# Side-chain requirements of a minibinder against a Cytobacillus peptidase-domain protein

A protein surface that mixes exposed hydrocarbon with charged groups poses a double problem: a binder must cover the nonpolar atoms without depriving nearby charges of water or a partner. The site examined here, on a peptidase S24/S26A/S26B/S26C domain-containing protein from Cytobacillus, was such a surface, formed by a helix, strands and adjoining loops.

The target sequence was: MLFDEELIDLLKRTIQKEGCIDLPSEGDSMYPLIQKGEICRFIPCEPFLLTKGDITLFWAESGQIVVHRFYHEEMIQGFPHYVFKGDTNLGFDLPVSKDRIVGKLLYVQKASRKVNVEDLHAYAWGKLILAMPVLSGLLRKYLNKRKRPQF

The starting minibinder, 73 residues long, was: MDEEDAELFKKLIRKQMKKASKLSPSDAKKKIKKYKEIYDAFEEGKESANPLLAKLVIIMIAVDKLLDKQEAQ

The binder's first helix lay along the target helix, while its third reached across to the strands and loops. Each mutant was made from, and compared with, the best design so far, termed the incumbent. All structures were computer models, and effects on binding were predicted from them rather than measured.

## M1→E

Predicted binding strength for the M1→E mutant was far lower than for the starting design. The binder's terminal methionine had only grazed target L10 and T14, and glutamate found no lasting partner. Binder N50 also lost its hydrogen bond to target E18, although these modest changes did not fully explain so large a decline.

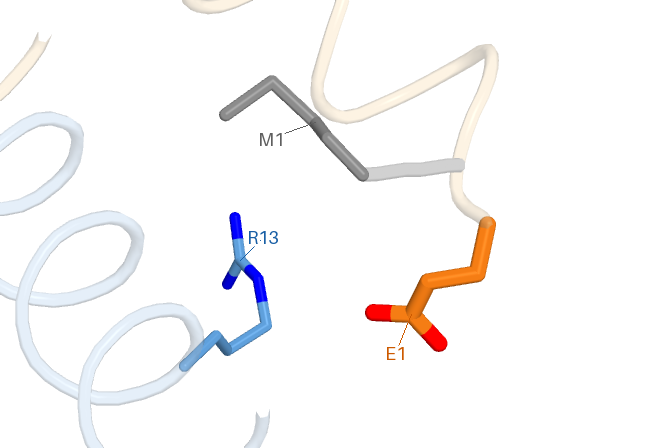
M1→E near target R13, with the old binder laid onto the new pose; close-ups show the old side chain in gray, the new one in orange and target residues in blue. Dashes in these pictures mark polar contacts in a single prediction; the text goes by what most predictions agree on, which may be fewer bonds.

## F9→H

Once F9→H was introduced, the modelled interaction weakened sharply. In the binder's first helix, F9 had rested against target L10, whereas the histidine mutant could not be placed reliably on the target. The smaller, more polar imidazole was probably a poor cover for leucine.

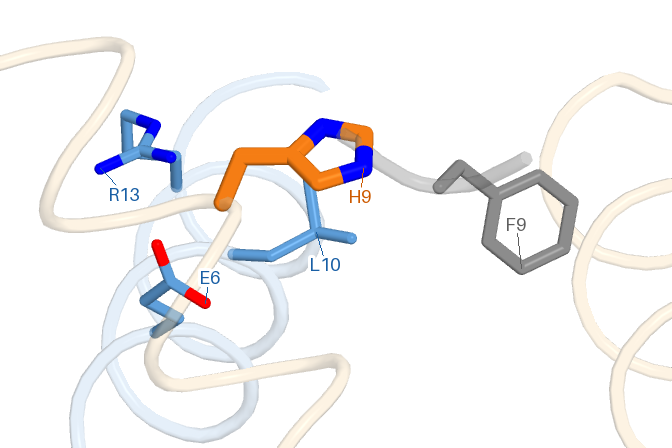
F9→H, with the mutant laid onto the earlier design's pose beside target E6, L10 and R13.

## F9→Y/D64→E

The double mutation F9→Y/D64→E appeared to hurt predicted binding severely. Binder F9 had contacted target L10, and D64, in the third helix, had contacted target L2, but the mutant gave no dependable binding arrangement. A tyrosine hydroxyl may have been unwelcome beside leucine, though this pairing could not separate the two mutations.

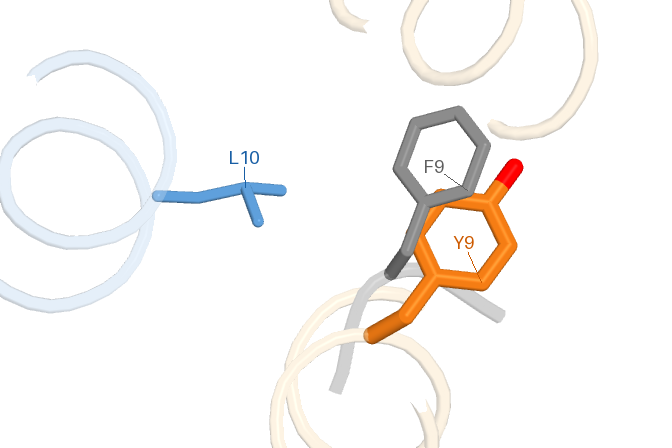
The F9→Y mutation beside target L10.

## N50→P

As a result of N50→P, predicted affinity increased, and this mutant became the incumbent. Near the start of the binder's third helix, asparagine had contacted target T14, E18 and I21, hydrogen-bonding to E18 and the backbone of C20. Proline gave up those bonds and retained only the packing against T14 and E18. A nonpolar ring presumably cost less to bury than an amide, and proline is often well accommodated in a helix's first turn.

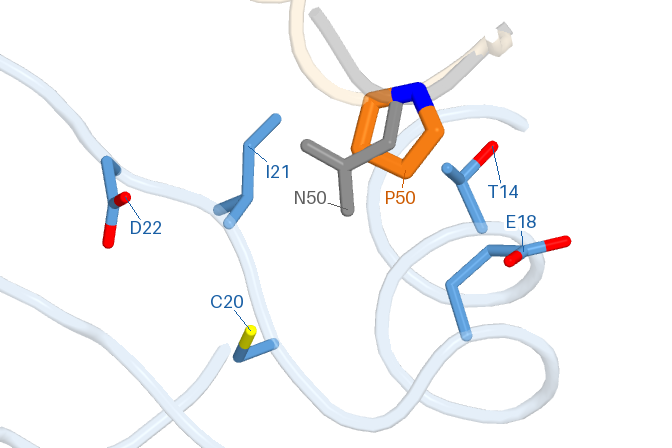
N50→P among target T14, E18, C20, I21 and D22.

## D64→N

When introduced into the new incumbent, D64→N greatly impaired computed binding. Both side chains lay against target L2, and binder L12 gained contact with target E6, so the contacts did not account for the loss. Because asparagine is almost the same shape as aspartate, removal of the negative charge was the likelier cause.

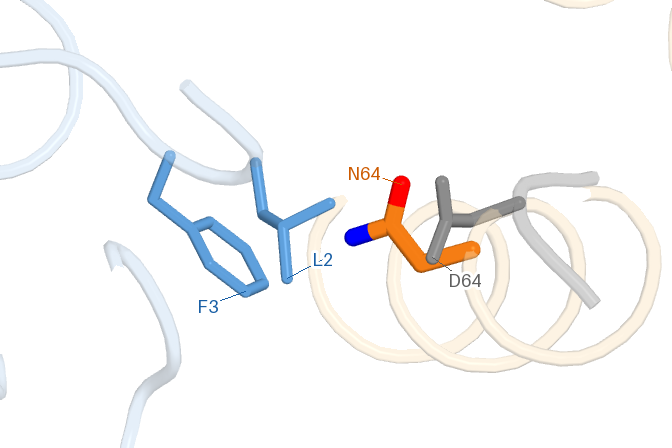
D64→N beside target L2 and F3.

## F42→V

Binding for the F42→V mutant was predicted to be stronger than for the incumbent, and the mutation was carried forward with N50→P. Neither residue at this second-helix position made persistent contact with the target. Elsewhere, binder L12 gained contact with target E6, and binder P50 with target I21, suggesting an indirect effect through the packing of the binder's own helices.

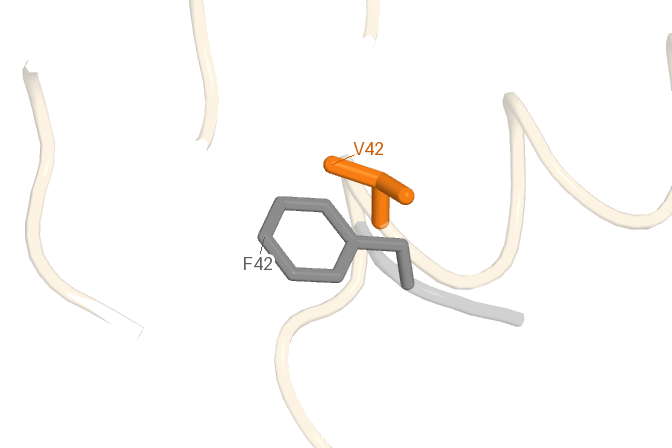
F42→V, with no target residue close enough to be drawn.

## D2→Q

With D2→Q in place, the predicted interaction weakened. Aspartate in the binder's N-terminal loop had formed a salt bridge with target K17, which neutral glutamine merely brushed. Losing that charge pair may have mattered in this particular design, although a cost specific to glutamine was also possible.

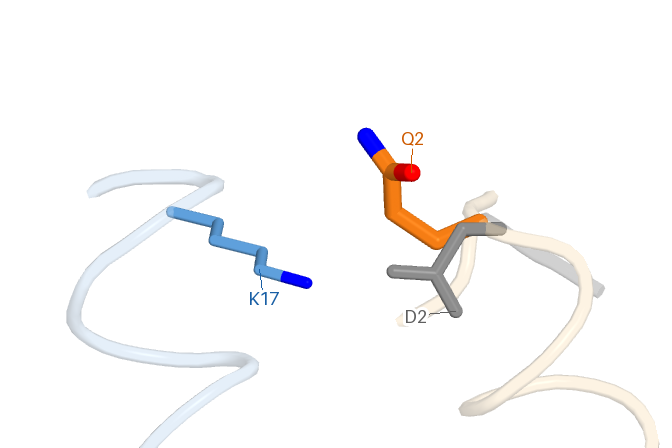
D2→Q opposite target K17.

## L12→I/A54→L

Together, L12→I/A54→L appeared to help predicted binding, and both entered the incumbent. In the binder's first helix, isoleucine kept leucine's contacts with target E6 and L7 and added L10. In the third helix, alanine had touched target I21, whereas the longer leucine reached D22, L23, P24 and I39. Binder E4 also gained a salt bridge with target R13, while binder P50 and L53 lost contact with target I21. Broader nonpolar coverage plausibly explained the gain, but neither mutation could be credited alone.

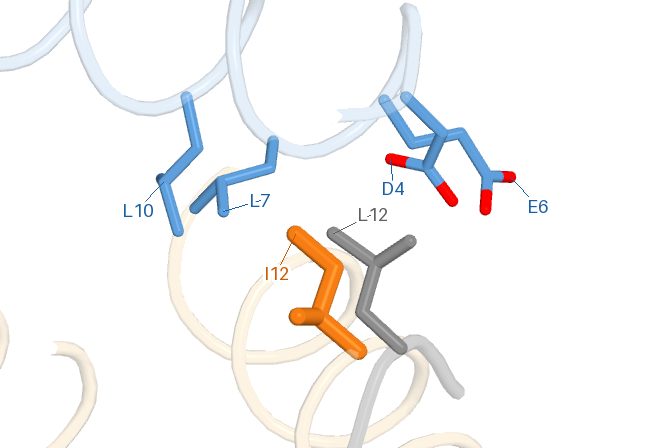
The L12→I mutation among target D4, E6, L7 and L10.

## D5→T

Following D5→T, computed affinity held roughly steady, and the incumbent was retained. This first-helix aspartate had formed salt bridges with target R13 and K17, which threonine only skimmed. New packing of binder D2 on target K17 and binder E4 on target R13 may have compensated, even as the third helix lost contacts with target F3 and P24.

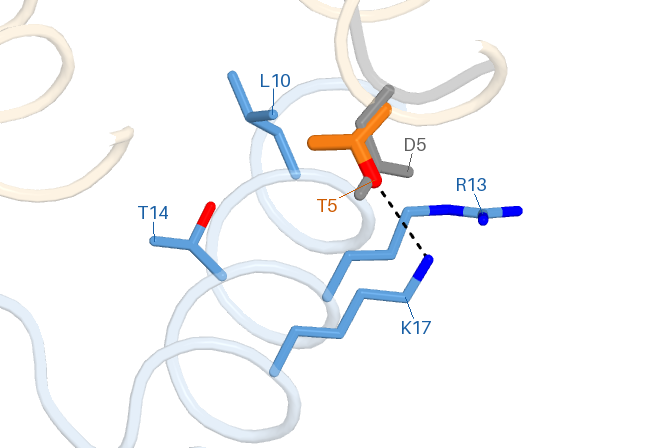
D5→T near target L10, R13, T14 and K17.

## D2→S

Introducing D2→S had no appreciable effect on predicted binding, and it was not adopted. Like glutamine earlier, serine exchanged the salt bridge to target K17 for a glancing contact. That bridge was therefore apparently dispensable in this incumbent, perhaps because binder E4 and D5 engaged the same basic patch.

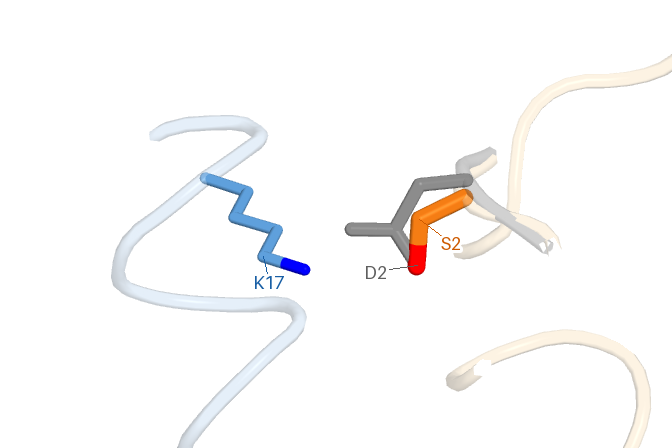
D2→S opposite target K17.

## L53→V

Modelled binding strength for the L53→V mutant was about level with the incumbent, which stayed in place. Leucine in the binder's third helix had nestled against target L10, L11 and T14, and the shorter valine scarcely reached them. Other contacts shifted in both directions, without clearly explaining why the lost packing was tolerated.

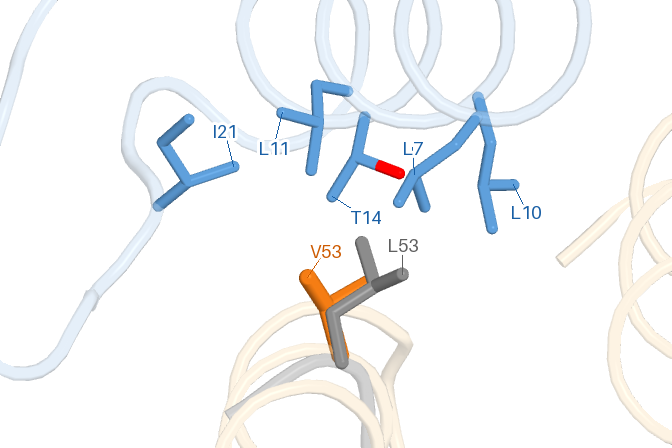
L53→V among target L7, L10, L11, T14 and I21.

## P50→S

Once P50→S was made, the computed interaction weakened drastically. Proline had sat against target T14 and E18, but with serine no trustworthy complex emerged. A small polar residue probably offered too little nonpolar surface here.

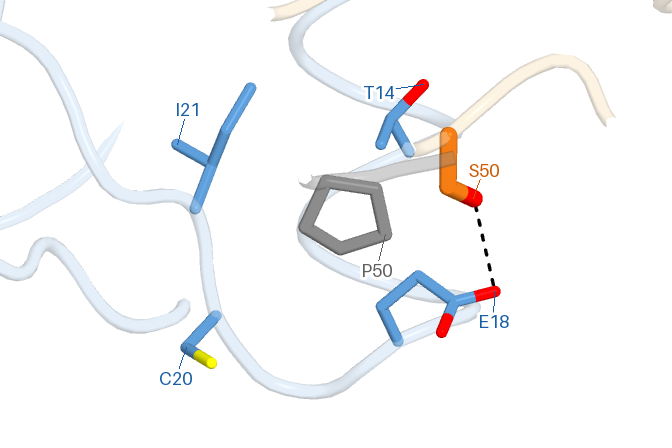
P50→S near target T14, E18, C20 and I21.

## I12→A/K34→A

The combination I12→A/K34→A was predicted to hurt binding. Binder I12 had covered target E6, L7 and L10, while alanine retained only a faint contact with L7. Position 34, in the binder's second helix, had no stable target contact before or after. Lost packing at position 12 was the more direct explanation, though an indirect contribution from K34→A could not be excluded.

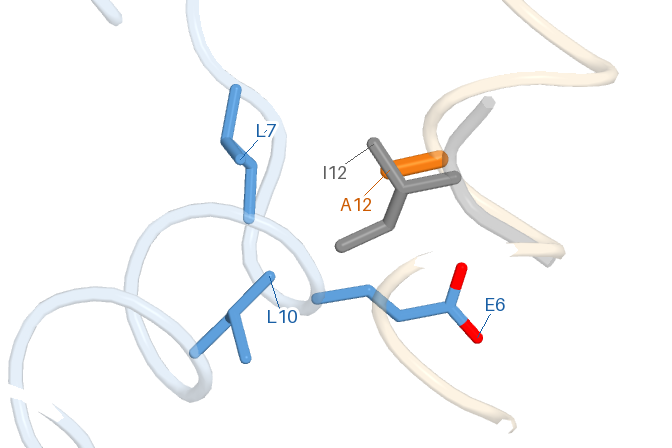
The I12→A mutation beside target E6, L7 and L10.

## P50→A

As a result of P50→A, expected affinity fell steeply. Proline's packing against target T14 and E18 again gave way to a complex that could not be modelled with confidence. Since alanine has no hydroxyl, the earlier result with serine seemed to reflect a loss of bulk or rigidity more than added polarity.

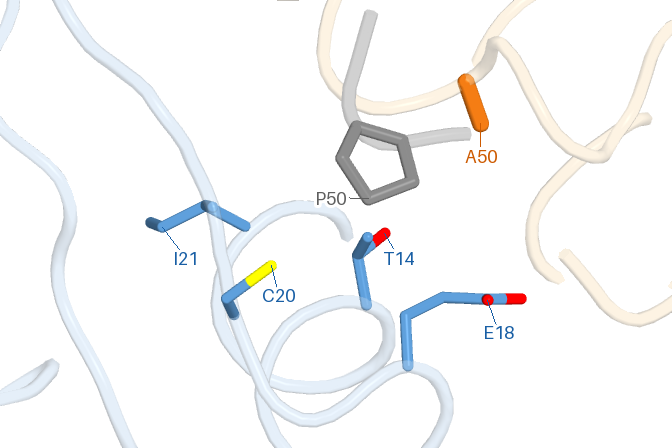
P50→A, with the mutant laid onto the earlier design's pose beside target T14, E18, C20 and I21.

## F9→Y/L54→Y

When introduced together, F9→Y/L54→Y strongly impaired predicted binding. Binder Y9 still met target L10, but Y54 kept only P24 from the target patch that had also included D22, L23 and I39. Binder V57 and I61 lost contact with target F3 and P24, respectively. The contacts thus pointed to disruption around position 54, yet F9→Y had now appeared in two heavily penalized mutants, and either tyrosine could have been responsible.

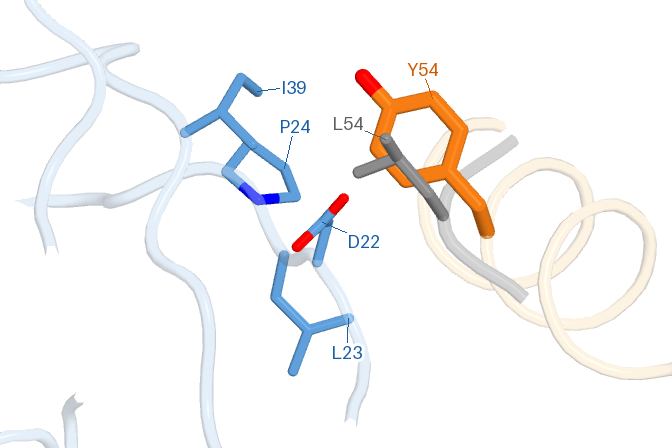
The L54→Y mutation near target D22, L23, P24 and I39.

## D64→E

Predicted binding strength for D64→E alone was comparable to that of the incumbent, which was kept. Aspartate by now rested against target M1, as did glutamate. Set beside D64→N, this suggested that charge mattered more than length. It also cast suspicion on the tyrosine in F9→Y/D64→E, although that mutant had a different background.

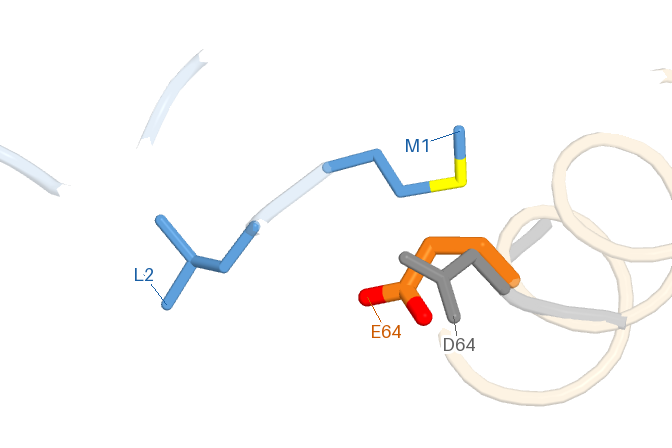
D64→E beside target M1 and L2.

## L54→F

After L54→F, the modelled interaction persisted at much the same strength, and leucine was retained. Phenylalanine preserved the contacts with target D22, L23, P24 and I39. Binder V57 lost target F3 and L23, while binder M60 gained target F3 and binder L53 gained target I21. An aromatic ring evidently fitted, so any penalty from tyrosine here would more likely have come from its hydroxyl.

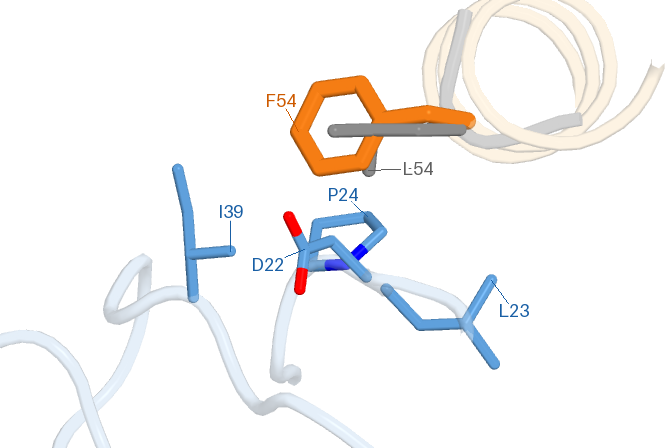
L54→F among target D22, L23, P24 and I39.

## K65→D

With K65→D, predicted affinity held, leaving the incumbent unchanged. This third-helix lysine had lain near the like charge of target K36, and aspartate formed no lasting target contact. Reversing the charge brought no evident benefit, possibly because water already screened the repulsion.

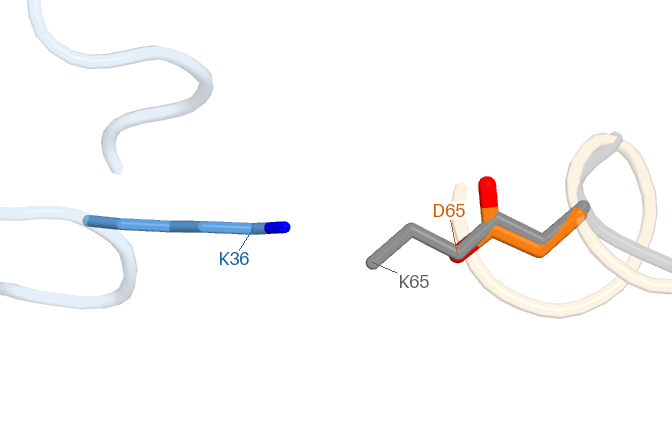
K65→D near target K36.

## P50→I

The P50→I mutation left computed affinity essentially unchanged, and proline was kept. Isoleucine maintained the contact with target E18 and exchanged T14 for C20 and D22, while binder E4 gained packing on target R13. Proline's ring was thus not indispensable: sufficient nonpolar bulk best explained why proline and isoleucine were favored over asparagine, serine and alanine.

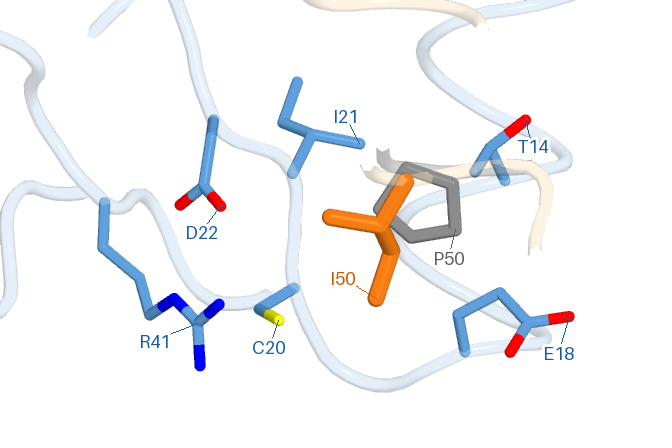
P50→I among target T14, E18, C20, I21, D22 and R41.

## L12→I/F42→V/N50→P/A54→L and the preferences of the site

The best design overall carried L12→I/F42→V/N50→P/A54→L. Its interface was modelled with confidence, and its predicted binding was far better than that of the starting design.

Its sequence was: MDEEDAELFKKIIRKQMKKASKLSPSDAKKKIKKYKEIYDAVEEGKESAPPLLLKLVIIMIAVDKLLDKQEAQ

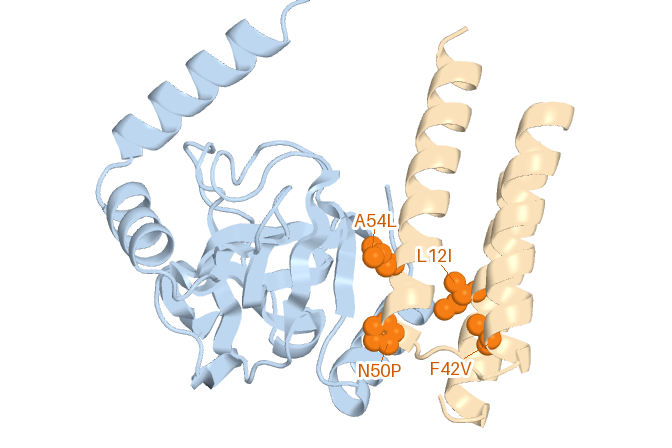
The whole final complex, with the target in pale blue, the binder in pale orange and the side chains that differ from the start as orange spheres.

The predictions favored a nonpolar face built from two binder helices. Phenylalanine at position 9 and a substantial aliphatic residue at 12 covered the target helix around L7 and L10. Proline or isoleucine suited binder position 50, beside target E18, and leucine or phenylalanine suited position 54, against target L23, P24 and I39. Binder V57, I58, M60 and I61 extended this face but were never varied, while position 53 tolerated valine. Away from the interface, valine was preferred to phenylalanine at binder position 42.

At the margins, the predictions favored an acidic residue at binder position 64 and methionine over glutamate at position 1. Binder D2, E4 and D5 complemented target R13 and K17, and binder K11 and K15 complemented target D4 and E6, although the binder's D2 and D5 could each be replaced by a small polar residue in the final design. The changes to avoid, on these predictions, were small residues at binder position 50, histidine at 9 and a neutral amide at 64. Tyrosine at 9 or 54 and alanine at 12 were also suspect, on the less certain evidence of double mutants.